The starting design was a 68-residue helical minibinder, modelled with its third helix lying across the target, a HigA family addiction module antidote protein from unclassified Acidobacteriota. All structures here were computed, and each mutation's effect was inferred from the predicted interface rather than measured.

Target sequence: MAKAVTDPIHPGEILLEEFLKTYTPPVSQTDAADRLGWTFVRLNQFVNGKRAVTAANAIALGELTGTSPEFWMNLQVRHDLRMAQRNRERRGVPKVRSLVKKRPAPAQVVR

Starting design: MDREERIRLMKELVKELREQGIYTEESIRKYAKKFFKERGISGEDLEKLVSIFTQMALAYLEEMAQQQ

This is the structural model for those sequences.
């Protein structure tokens, strides 16, 4: 399936493009897998968007890349929400009838 | 561009977004597009860098907010 320019970026692509390929020489997927204690297949599936960030692998990815586990979890959350939103739009899923009538929804401040 | 420059640009972008109070995905994407255009980036390279850097900046900004 070809990805459109507006498709959400999977965290695996960010690992590959911004954290492996950017070294001189580039870090191979075999080397990254060895460091993580993963099989090559598991890492390859992740960079190709076939495996998700989980809490456990977010810790490992943070240690590998010098980032936090939260960084990786946040990338995954945004990817999953955008995929779900696009699927709802493509399928024409009706909006859920809110329990909140004439009051604003509780504030969800993201700063 | 090399790894050191990418790291520097990411840190600079996040700093500017925080200073200007820019926190939504759409506004970050618009800002990042201008940010890279000013640095001579165009074409498909621009769209890919903007897409990647927008998601990374969101993740960093959300992490910073969660640590409060």
């Amino acid at each position: 399936m070809a990805k459109a320019v507006t498709d959400p970026i999977h965290p695996g692509e960010i690992l590959l493009e911004e954290f492996l390929k950017t070294y001189t020489p580039p870090v191979s997927q075999t080397d990254a897998a060895d460091r993580l204690g993963w099989t090559f297949v598991r890492l390859n599936q992740f960079v190709n968007g076939k495996r998700a960030v989980t809490a456990a692998n977010a810790i490992a990815l943070g240690e590998l890349t010098g980032t936090s586990p939260e960084f990786w979890m946040n990338l995954q959350v945004r990817h999953d929400l955008r995929m779900a939103q696009r699927n709802r739009e493509r399928r024409g899923v009706p909006k859920v009838r809110s329990l909140v009538k004439k009051r604003p929804a509780p504030a969800q401040v993201v700063r | 561009m090399d790894r050191e420059e990418r790291i520097r640009l990411m840190k600079e972008l996040v700093k500017e977004l925080r200073e200007q109070g820019i926190y939504t995905e759409e506004s970050i994407r618009k800002y990042a597009k201008k940010f890279f255009k000013e640095r001579g980036i165009s074409g498909e390279d621009l769209e890919k860098l903007v897409s990647i850097f927008t998601q990374m900046a969101l993740a960093y900004l959300e992490e910073m907010a969660q640590q409060q």

In the middle of helix 3, the binder's M56, A59 and Y60 covered a hydrophobic patch formed by the target's I14, F19, F71 and L75. To one side, binder K48 and R6 paired with target E17 and E18, while binder R3, on helix 1, reached target T22 and Y23. To the other, binder E62 and E25, the latter on helix 2, met a basic stretch of the target containing R78 and R82.

The first mutation was E to N at position 63, where the helix 3 glutamate hydrogen-bonded to target S68 and lay against the like-charged E70. This change likely disfavored complex formation. The asparagine still touched E70 but lost the bond to S68, which suggests that reaching the serine was worth more than relieving the repulsion. E63 stayed.

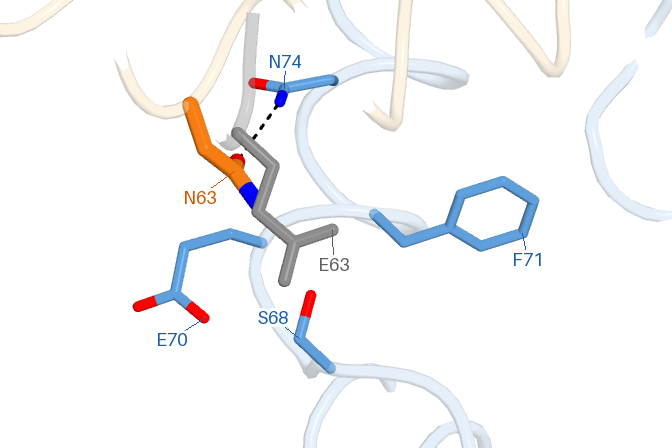
E to N at position 63, with the old side chain in gray, the new one in orange, and target S68, E70, F71 and N74 in blue. In every panel, a dashed line is a polar contact in that particular model; the text counts only contacts that most of the models share.

The binder was next changed by I to Y at position 52, a helix 3 residue resting on target E18. What followed for predicted binding was impairment. The tyrosine touched target I9 and hydrogen-bonded to E18, but the binder shifted, and its R3 lost the hydrogen bonds to target T22 and Y23. Making room for the ring probably disturbed helix 1, and I52 was retained.

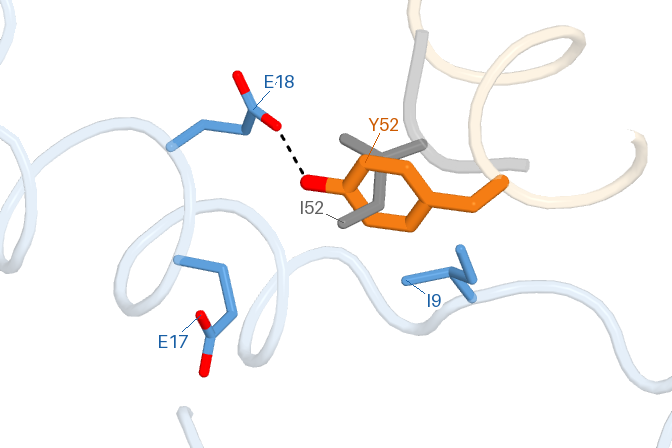
I to Y at position 52, beside target I9, E17 and E18.

M to F at position 56 altered a side chain nestled among target I14, E18, F19 and F71. What this did to modelled binding was weaken it severely, so M56 remained. The mutant could not be placed reliably on the target. My guess is that a rigid ring could not fit a space that suited flexible methionine.

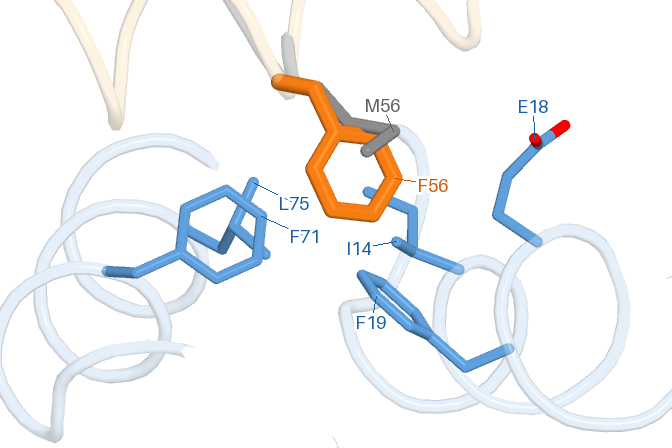
M to F at position 56, overlaid on the earlier design's pose among target I14, E18, F19, F71 and L75.

K to D at position 48 reversed the charge of a helix 3 lysine that formed a salt bridge with target E17. For binding to the target, this was predicted to be highly detrimental. No dependable arrangement of the complex emerged, plausibly because the aspartate was repelled by the target's E13 and E17. The lysine was kept.

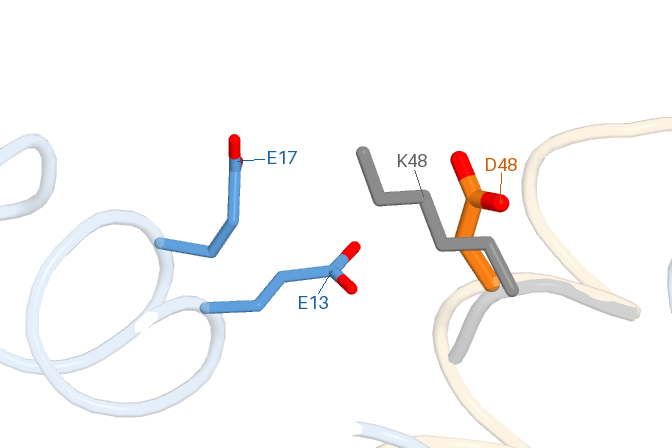
K to D at position 48, overlaid on the earlier design's pose near target E13 and E17.

R to H at position 3 replaced the arginine that lay against target T22 and Y23 and hydrogen-bonded to both. With this mutation, affinity for the target was expected to increase. Histidine preserved those contacts and added a hydrogen bond between its own backbone and that of T22, so the shorter residue may have let the main chains settle closer together. This mutant became the parent sequence.

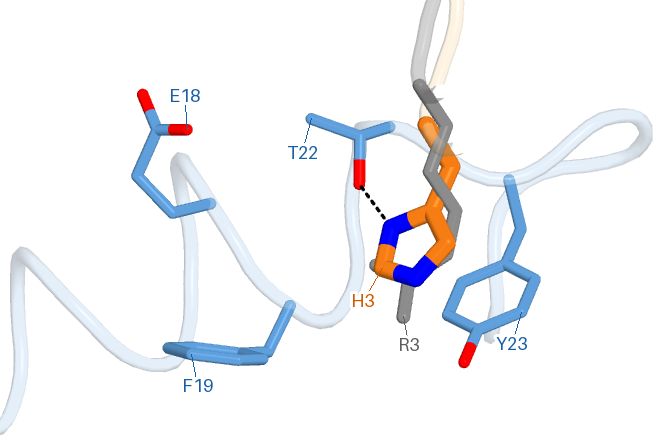
R to H at position 3, with target E18, F19, T22 and Y23.

One turn along helix 1 came R to V at position 6, where the arginine now leaned on target E18 and T22 and formed a salt bridge with E18. Honestly, in the prediction this mutant looked like a big step backward, and it was dropped. There was no trustworthy bound structure to inspect, but valine has neither the reach nor the charge to pair with E18, which is the likely explanation.

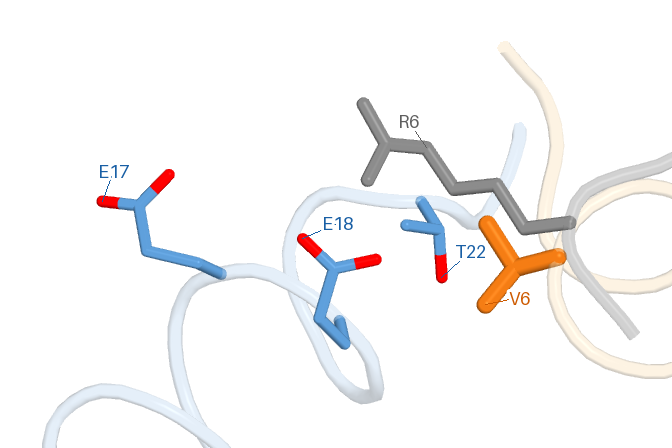
R to V at position 6, near target E17, E18 and T22.

S to R at position 51 changed a helix 3 serine that only grazed target I9. The mutation likely favored complex formation. The arginine lay along I9 and formed a salt bridge with target E13, apparently putting both its aliphatic stem and its charged tip to use. R51 joined H3 in the parent sequence.

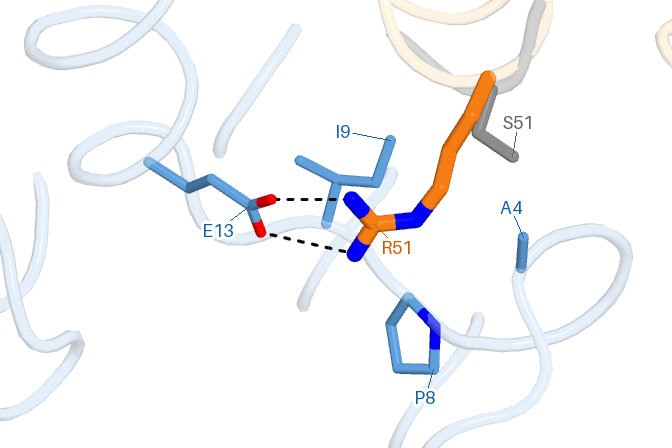
S to R at position 51, with target A4, P8, I9 and E13.

The binder was then changed by R to T at position 6, again replacing the arginine that engaged target E18 and T22. What followed for computed binding was severe impairment. Threonine scarcely reached either residue, and a contact gained between binder I52 and target E18 did not compensate. Together with the valine result, this pointed to a need for length and positive charge, and R6 stayed.

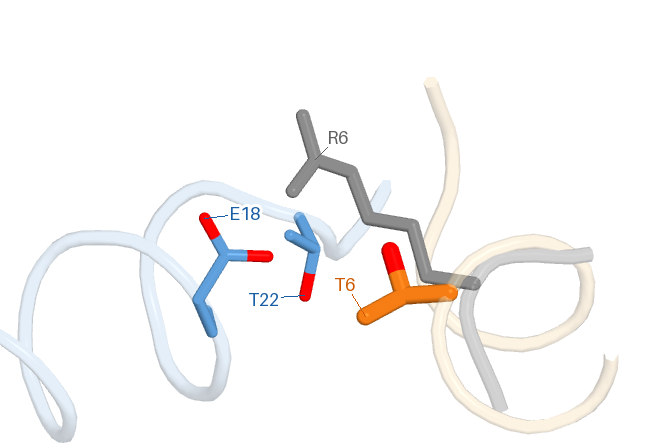
R to T at position 6, beside target E18 and T22.

Q to A at position 55 shortened a helix 3 side chain that rested against target I9. What it did to predicted binding was strengthen it. Alanine only brushed target I9, I14 and L75, while binder I52 gained contact with target E18 and binder K48 came near target K21. Removing a polar group from hydrophobic surroundings may have let the helix seat better. A55 was carried forward.

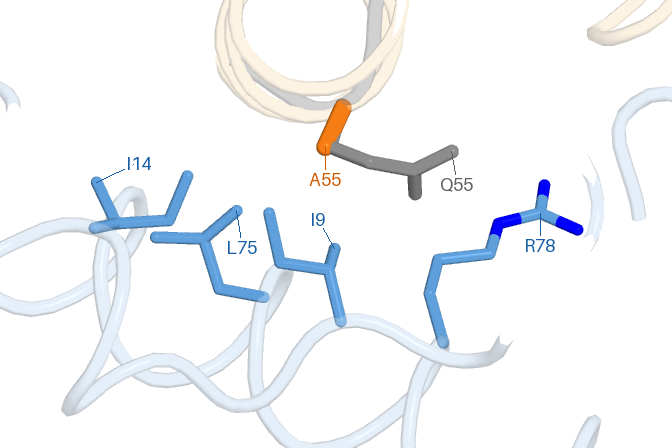
Q to A at position 55, among target I9, I14, L75 and R78.

E to N at position 63 was repeated in this newer parent sequence, where the glutamate still bonded to target S68 and sat against E70. For binding to the target, the mutation was modelled as detrimental. The S68 hydrogen bond disappeared again, and binder M56 also lost touch with target F19. That supported the idea that glutamate's reach mattered, and E63 was retained.

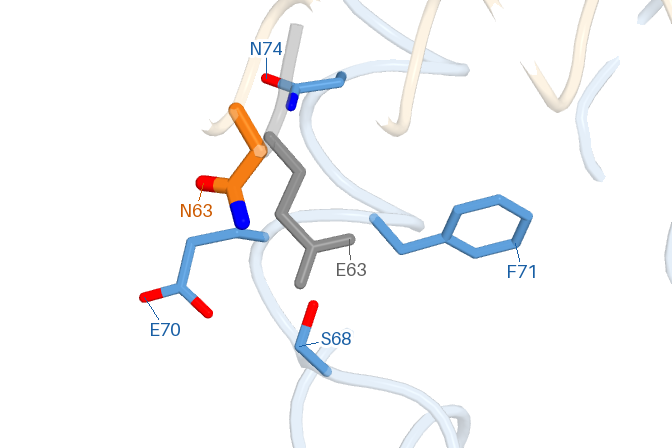
E to N at position 63, with target S68, E70, F71 and N74.

E to T at position 47 affected a residue early in helix 3 that made only glancing contact with target V5. With threonine there, affinity was expected to stay put. T47 and binder V50 both settled against V5, and binder R29 met target T6. These contacts with the target's N-terminal stretch brought no evident benefit, perhaps because it is flexible, and the mutation was not kept.

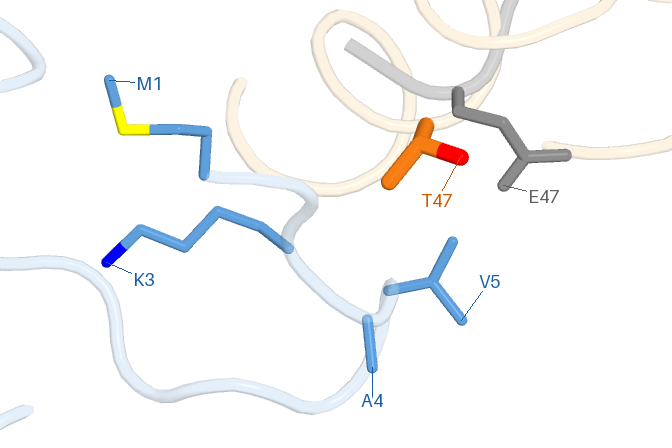
E to T at position 47, near target M1, K3, A4 and V5.

K to Q at position 48 neutralized the lysine that paired with target E17 and lay close to target K21. Honestly, this mutant looked like a wash in the model, and K48 remained. Glutamine gave up the salt bridge, escaped the like charge and hydrogen-bonded to target E13. The bridge therefore seemed replaceable, and aspartate's earlier penalty probably came from its negative charge or shorter reach.

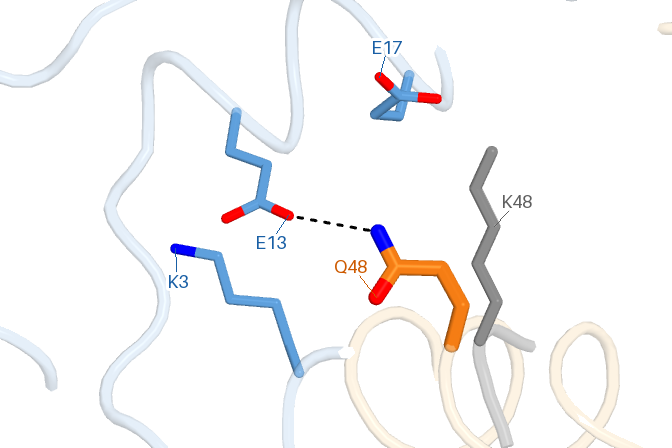
K to Q at position 48, with target K3, E13 and E17.

A to N at position 59 enlarged a residue that sat against target F71 and L75, with its backbone hydrogen-bonded to N74. This likely disfavored complex formation, and strongly. The asparagine kept both hydrophobic neighbors and even made hydrogen bonds to target R78 and the backbone of F71. I suspect these could not repay the cost of burying a larger, polar group in a tight spot. A59 stayed.

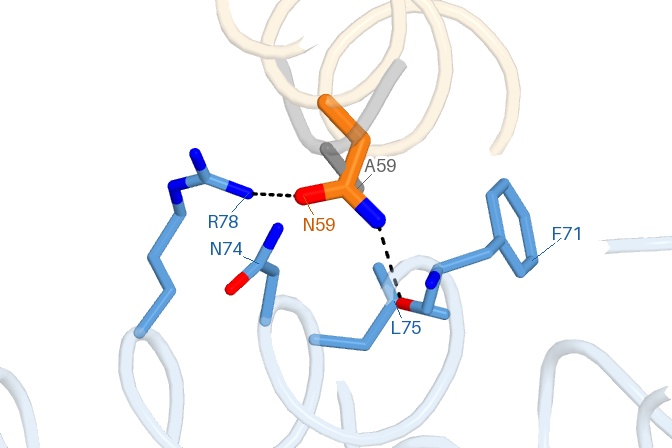
A to N at position 59, among target F71, N74, L75 and R78.

Next door, the binder was changed by Y to M at position 60, where the tyrosine leaned on target F71. What followed for predicted binding was no net effect. Methionine also covered F71, although binder M56 slipped off target F19. Hydrophobic bulk seemed sufficient without an aromatic ring, but the parent sequence kept Y60.

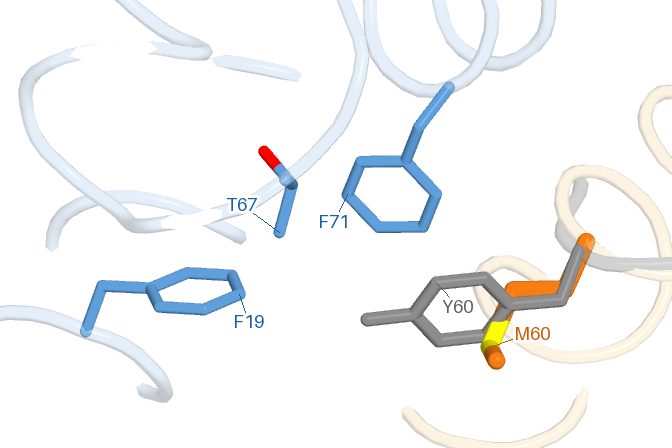
Y to M at position 60, beside target F19, T67 and F71.

One mutant combined I to A at position 7, in helix 1, with D to E at position 45, in helix 3. Neither original residue touched the target consistently. What the pair did to modelled binding was strengthen it, and both entered the parent sequence. The new residues made no lasting target contacts either, but binder H3 gained contact with target F19 and a hydrogen bond to the backbone of E18, while binder I52 left E18. Helix 1 may have settled differently, though neither mutation can be credited alone.

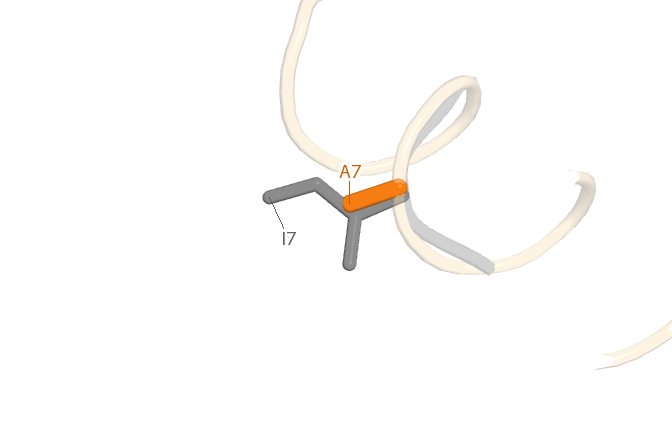
I to A at position 7, with no target residue close enough to be drawn.

Y to G at position 60 removed the side chain lying on target F71 altogether. For binding to the target, this was computed to be very detrimental. Glycine hardly reached F71, binder M56 lost target F19, and binder Q66 lost its hydrogen bond to target N74, which now touched binder A59. Since methionine had been tolerated, the likely causes were lost hydrophobic cover and glycine's tendency to loosen a helix. Y60 was retained.

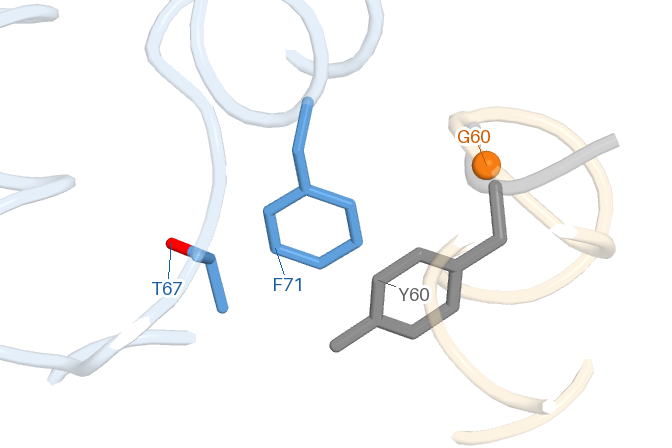
Y to G at position 60, near target T67 and F71.

E to Y at position 47 replaced a glutamate that by now had no persistent contact with the target. With this mutation, affinity was predicted to stay about where it was. The tyrosine spread over target K3, A4 and V5 and hydrogen-bonded to the backbone of A4, while binder K48 lost its packing against target E17. As with threonine, touching the N-terminal stretch seemed to add little, and E47 stayed.

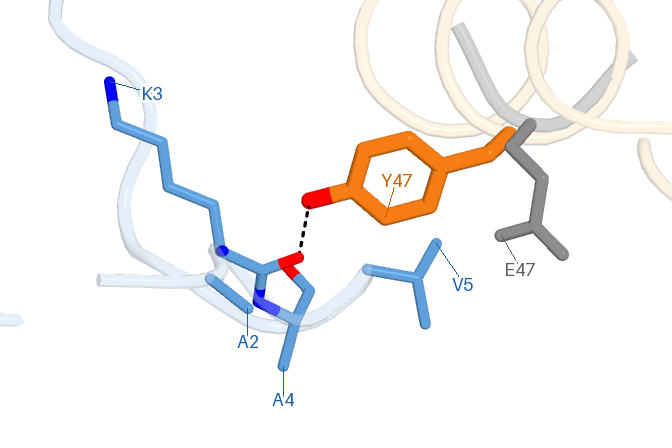
E to Y at position 47, alongside target A2, K3, A4 and V5.

I to L at position 52 moved the branch point of a side chain that now rested on target I14 and E17. Honestly, the mutant's predicted binding looked like a wash, and it was not adopted. Leucine kept E17 and traded I14 for I9, while binder M56 lost contact with target F19. The site apparently accepted another aliphatic residue of the same size more readily than it had tyrosine.

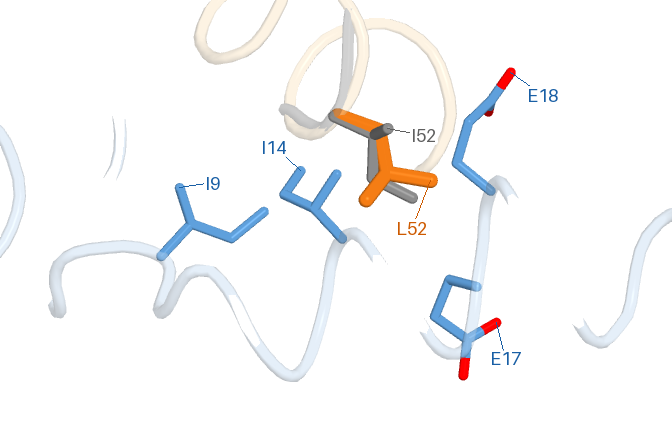
I to L at position 52, with target I9, I14, E17 and E18.

The best design overall carried R to H at position 3, I to A at position 7, D to E at position 45, S to R at position 51 and Q to A at position 55. It was predicted to bind far better than the starting design, and its interface was modelled with confidence.

Final design: MDHEERARLMKELVKELREQGIYTEESIRKYAKKFFKERGISGEELEKLVRIFTAMALAYLEEMAQQQ

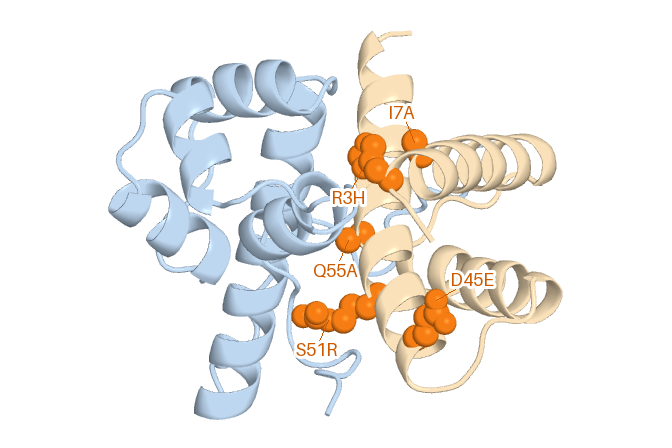
The whole final complex, with the target in pale blue, the binder in pale orange and the side chains that differ from the start as orange spheres.

For this target, the predictions favored a helix fitted closely to the hydrophobic patch of I14, F19, F71 and L75. On the binder, that meant flexible methionine at 56, small alanines at 55 and 59, a sizeable hydrophobic residue such as tyrosine or methionine at 60, and isoleucine or leucine at 52. Around that core, they favored arginines at 6 and 51 to meet target E18 and E13, histidine at 3 against target T22 and Y23, lysine or glutamine at 48, and glutamate at 63 to reach target S68. Binder A7 and E45 were favored as a pair. Binder E25, E62 and Q66 made polar contacts with target R82, R78 and N74, but were never varied.

The predictions argued most strongly against short, uncharged residues at binder position 6, aspartate at 48, phenylalanine at 56, asparagine at 59 and glycine at 60, and also against tyrosine at 52 and asparagine at 63. Extra contacts with the target's N-terminal stretch earned no predicted gain. What seemed to count was matching side-chain size to the hydrophobic patch and charge to the acidic helix beside it.